The target is a subtilisin inhibitor-like protein from Allokutzneria, possibly a single domain of it.

Target sequence: MTTPRALFTATVAAVAAATVLSAPATAADKDTTLELMLVHGDQVRRTTLTCQPHGGTHPDAVAACADLQQAQGNFAKLPGVKDKTCTMEYNPVDAKAMGTWRGVPVEFNRHFGNPCTLNAETGPVFRF

Starting nanobody, numbered sequentially along the chain: QVQLQESGGGLVQPGGSLRLSCAASGFTISDYAMNWVRQAPGEGREWVSSILKMGGRIYYADSVKGRFTIARDNVKNTLYLLMDSLKSDDTAVYYCARTEPGVLALADEGISWGQGTQVTVSS

Every structure and binding effect described here comes from computation rather than measurement.

## Candidate 1: P101I

Problem: Would the P101I variant bind better or worse than the starting design, our first incumbent?

Solution: Far worse, by prediction. The binder's Pro101, in CDR3, only grazes target residues Ala76, Glu107 and Phe108, yet with isoleucine no reliable binding pose emerges. Proline restricts the backbone, so it may matter mainly for shaping the loop.

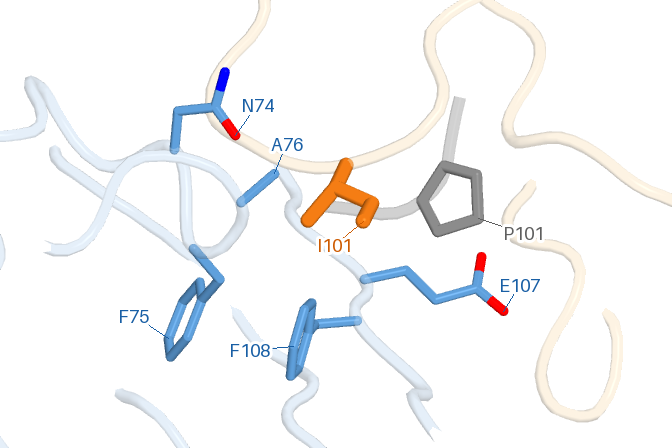
P101I, with the old side chain in gray, the new one in orange, and target residues including Ala76, Glu107 and Phe108 in blue. These views use one predicted model apiece and draw its polar contacts as dashes; the text follows the consensus of the predictions, so the two can differ.

## Candidate 2: G102N

Problem: With G102N, would the binder hold the target more firmly?

Solution: No, the predicted hold is much weaker. Gly102 in CDR3 makes backbone-to-backbone hydrogen bonds with the target's Phe75 and Glu107, and the asparagine variant cannot be placed with confidence. Such a close approach probably leaves little room for a side chain.

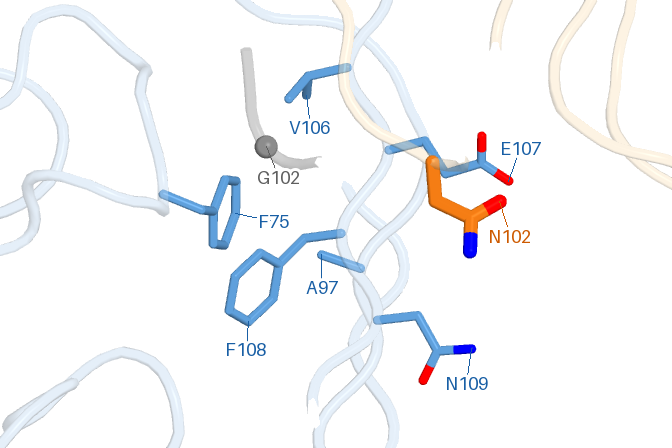
G102N laid onto the incumbent's pose, near target residues Phe75, Glu107 and Phe108.

## Candidate 3: S50I

Problem: Is S50I bad news for binding?

Solution: Yes, predicted binding suffers badly. The small Ser50 of CDR2 rests against the target's Pro105, whereas isoleucine leaves the docking uncertain. A larger, branched side chain may crowd that proline.

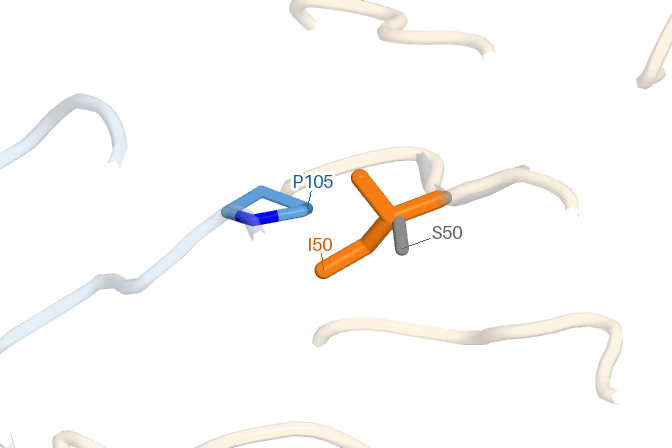
S50I laid onto the incumbent's pose, beside target Pro105.

## Candidate 4: S50Y

Problem: Does S50Y raise, lower or preserve binding?

Solution: It sharply lowers computed binding. Aromatic rings often stack well on proline, but replacing the serine that meets target Pro105 yields no convincing complex. Since isoleucine fares similarly, bulk is the likely problem.

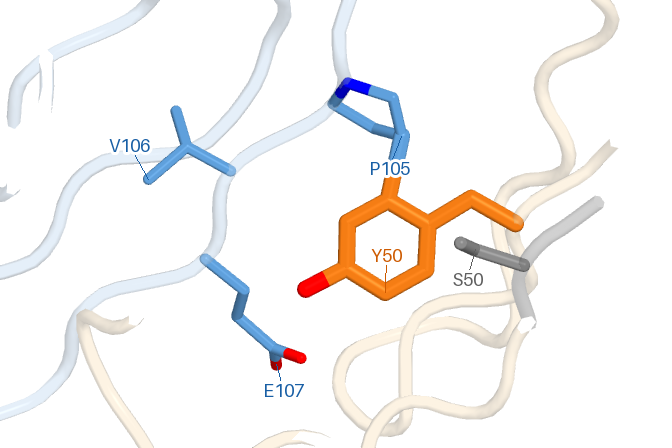
S50Y with target residues Pro105, Val106 and Glu107.

## Candidate 5: M54Q

Problem: Would the M54Q variant bind better or worse than the incumbent?

Solution: Neither; the prediction is about the same. Met54 in CDR2 lies against target Lys96, Met98, Glu107 and Asn109. Glutamine retains only the Met98 packing and the backbone hydrogen bond to Glu107.

Gains elsewhere may compensate: the binder's Trp47 reaches target Val104, while its Gly102 and Leu104 add backbone hydrogen bonds to target Ala76 and Asn74, respectively. Met54 stays.

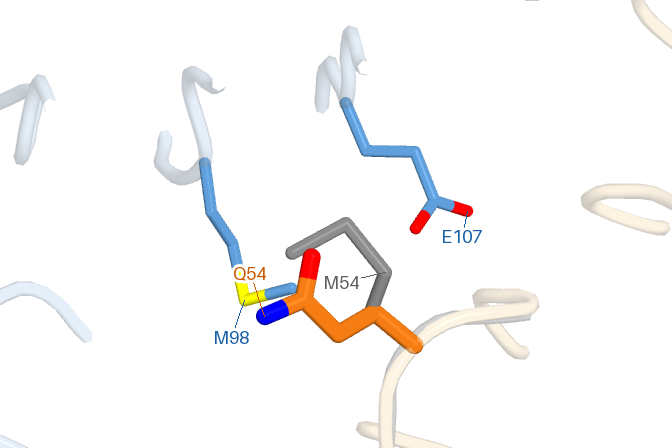
M54Q near target Met98 and Glu107, with the old binder laid onto the new pose.

## Candidate 6: L52K

Problem: Would L52K give the binder a firmer grip?

Solution: No, the modelled grip is far looser. Leu52 in CDR2 nestles against target Met98 and Glu107, and the lysine variant finds no dependable pose. Although lysine could in principle pair with the glutamate, burying its charge beside methionine plausibly costs more than it returns.

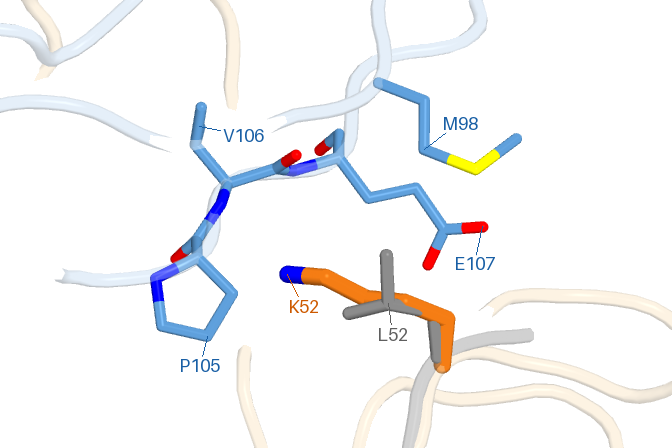
L52K laid onto the incumbent's pose, near target Met98, Pro105 and Glu107.

## Candidate 7: G102W

Problem: Does G102W spell trouble for binding?

Solution: Yes, expected binding falls steeply. Where glycine bonds to the backbone of target Phe75 and Glu107, tryptophan gives no trustworthy arrangement. A modest polar residue and a large aromatic one both fare poorly, suggesting a need for glycine's size or backbone freedom.

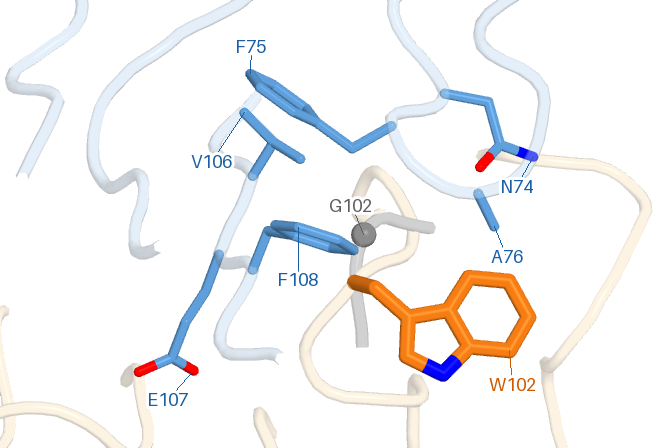
G102W laid onto the incumbent's pose, near target Phe75, Ala76 and Glu107.

## Candidate 8: I111V

Problem: Is binding raised, lowered or preserved by I111V?

Solution: Raised, according to the prediction. Neither isoleucine nor valine at this CDR3 position keeps steady contact with the target. Elsewhere, framework Trp47 gains packing against target Val104, and the binder's Met54 loses touch with target Lys96. These shifts do not clearly explain the gain. I111V joins the incumbent.

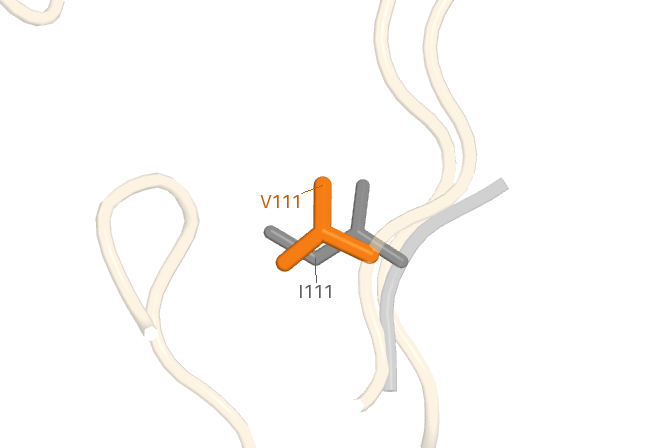
I111V, with no target residue close enough to be drawn.

## Candidate 9: E109Y

Problem: Would the E109Y variant bind the target better or worse than the incumbent?

Solution: Neither; computed binding is about level. In this incumbent, Glu109 of CDR3 only brushes target Lys77. Tyrosine lies against both Asn74 and Lys77 of the target, but the extra contact brings no clear benefit, so the substitution is dropped.

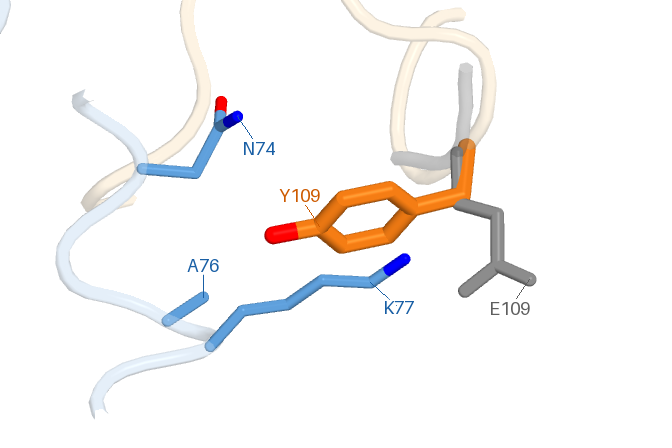
E109Y near target Asn74, Ala76 and Lys77, with the old binder laid onto the new pose.

## Candidate 10: K53A

Problem: With K53A, would the binder hold on more firmly?

Solution: Yes, the predicted hold is firmer. This CDR2 residue hydrogen-bonds to target Glu107 through its backbone both before and after, so the contacts do not explain the improvement. Perhaps it helps to shed a long, charged side chain that forms no steady salt bridge with the target. K53A is carried forward with I111V.

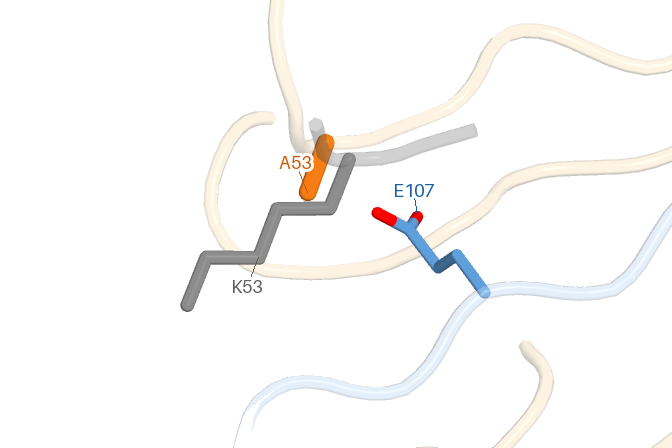
K53A beside target Glu107.

## Candidate 11: E109D

Problem: Is E109D bad news for binding?

Solution: No, the prediction is neutral. In the current incumbent, Glu109 forms a salt bridge with target Lys77, and the shorter aspartate does too. The flexible lysine can presumably accommodate either length. Glu109 stays.

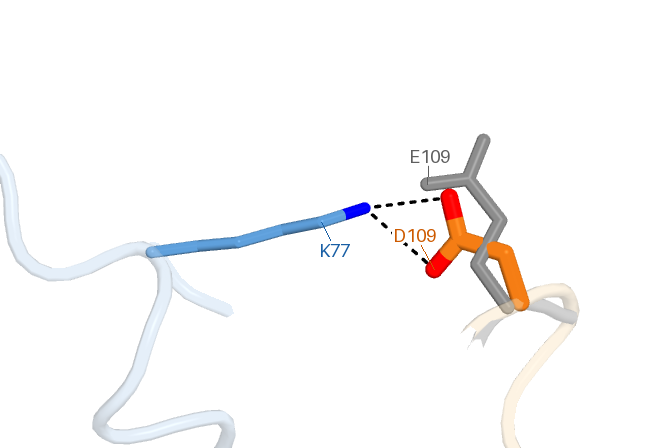
E109D beside target Lys77.

## Candidate 12: L104T

Problem: Does L104T raise, lower or preserve binding?

Solution: It raises modelled binding. Leu104 in CDR3 contacts target Gly73, Trp101, Val104 and Val106. Threonine gives up Gly73 but keeps the hydrophobic partners, and the binder's Leu106 now settles against target Val104. The smaller residue, which still offers a methyl group for packing, may let the loop fit more snugly. L104T enters the incumbent.

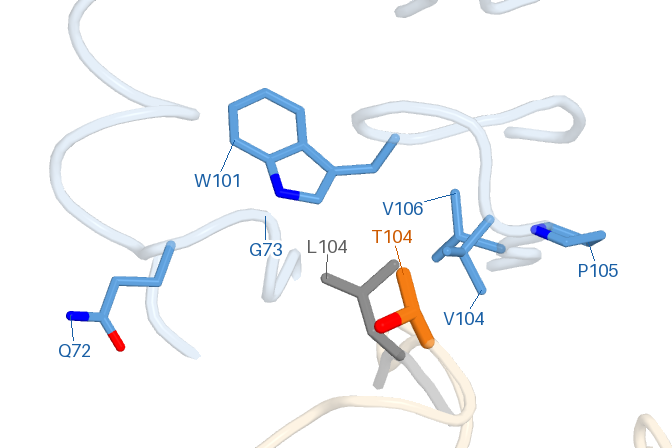
L104T with target residues including Gly73, Trp101, Val104 and Val106.

## Candidate 13: A33H

Problem: Would the A33H variant bind better or worse than the incumbent?

Solution: Much worse, as computed. Ala33 in CDR1 sits against target Glu107 and hydrogen-bonds to it through the backbone. With histidine, no well-defined complex appears, possibly because the ring takes space the glutamate needs.

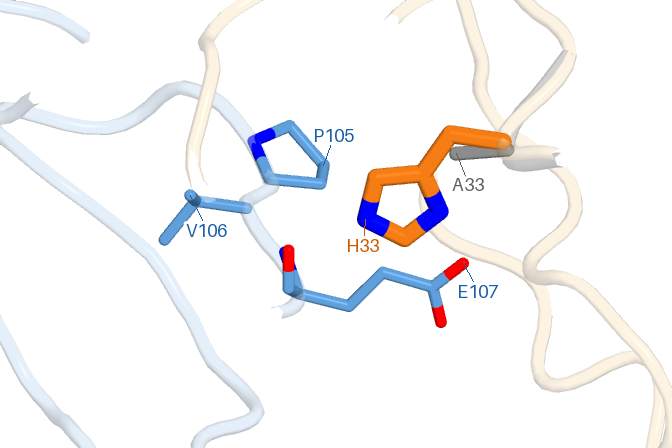
A33H laid onto the incumbent's pose, near target Pro105, Val106 and Glu107.

## Candidate 14: Y59F

Problem: Would Y59F tighten the binder's hold?

Solution: No, it is expected to hold about as firmly as before. Tyr59 in CDR2 covers target Gly99, Thr100 and Pro105, and phenylalanine keeps Thr100 and Pro105. The ring seems to matter more than the hydroxyl. Tyr59 is retained.

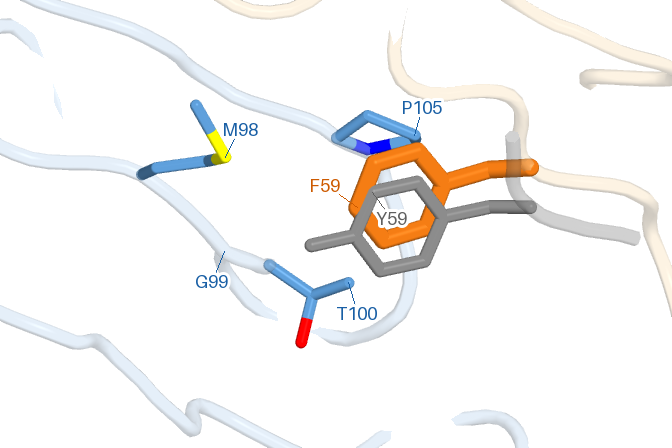
Y59F with target Met98, Gly99, Thr100 and Pro105.

## Candidate 15: A53N

Problem: Does A53N hurt binding?

Solution: No, predicted binding hardly moves. Asparagine keeps alanine's backbone hydrogen bond to target Glu107, although the binder's Arg57 loses its salt bridge to target Glu35 and its Tyr59 loses contact with target Gly99. The earlier gain here may therefore owe more to removing lysine than to adding alanine. Ala53 stays.

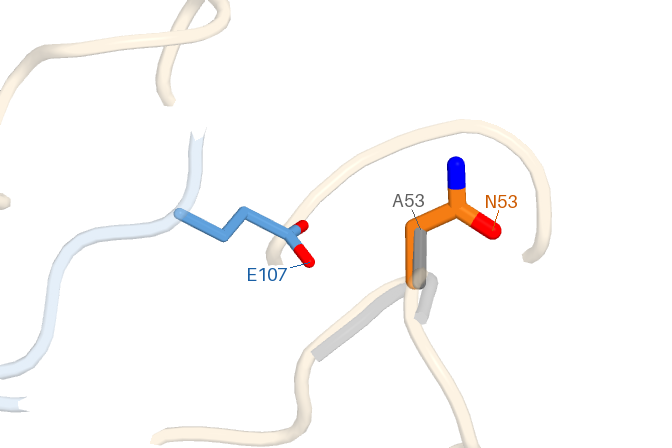
A53N beside target Glu107.

## Candidate 16: V103A

Problem: Is binding raised, lowered or preserved by V103A?

Solution: Preserved in the prediction, though the pose shifts. Val103 in CDR3 only skims target Asn74, Pro105, Val106 and Glu107, and alanine lightly touches all but Glu107. The valine side chain probably contributes little, but trimming it gains nothing, so the incumbent stands.

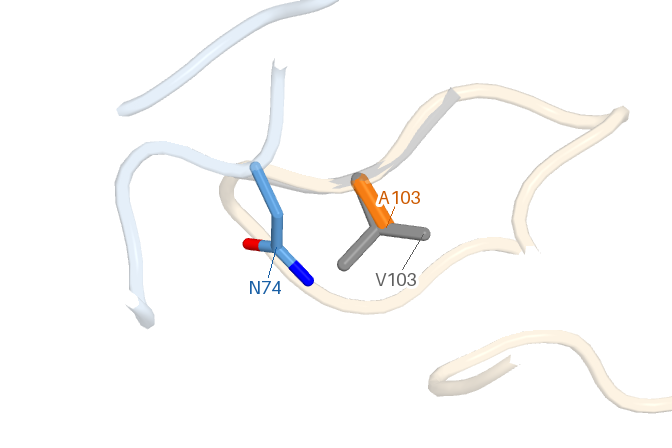
V103A near target Asn74, with the old binder laid onto the new pose.

## The best design

The best design carries K53A/L104T/I111V. It is predicted to bind far better than the starting nanobody, with a confidently modelled interface.

Final sequence: QVQLQESGGGLVQPGGSLRLSCAASGFTISDYAMNWVRQAPGEGREWVSSILAMGGRIYYADSVKGRFTIARDNVKNTLYLLMDSLKSDDTAVYYCARTEPGVTALADEGVSWGQGTQVTVSS

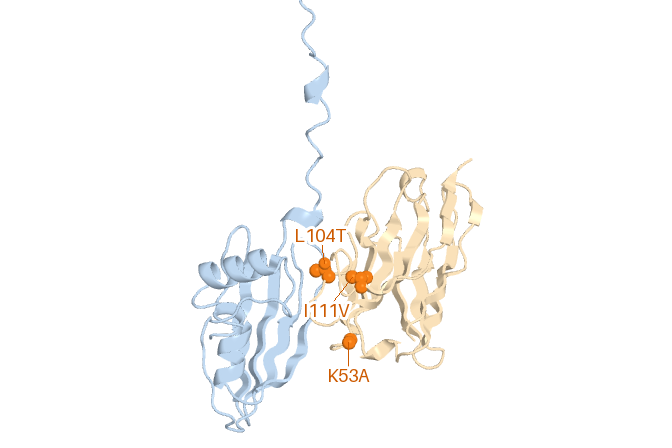
The whole final complex, with the target in pale blue, the binder in pale orange and the K53A/L104T/I111V side chains as orange spheres.

## What this target wants

The predictions favor a binder that meets the target's Glu107 with backbone hydrogen bonds, supplied here by Ala33, Ala53, Met54 and Gly102. Gly102 also bonds to target Phe75. The preferred residues for this arrangement are alanine at binder position 33, alanine or asparagine over lysine at 53, proline at 101 and glycine at 102.

Around that center, the models favor close, largely nonpolar packing. The binder's Leu52, Met54 and Arg57 cover target Met98, while Trp47, a small Ser50 and an aromatic ring at 59 meet target Pro105. The target patch of Trp101, Val104 and Val106 prefers a compact threonine to leucine at binder position 104, with the binder's Leu106 alongside. Away from direct contact, valine is favored over isoleucine at 111.

Binder positions 54, 59, 103 and 109 tolerate the substitutions tried, and neither salt bridge, to target Glu35 or Lys77, appears essential. The changes to avoid, by prediction, are added bulk at binder positions 33, 50 or 102, lysine at 52, and isoleucine in place of Pro101.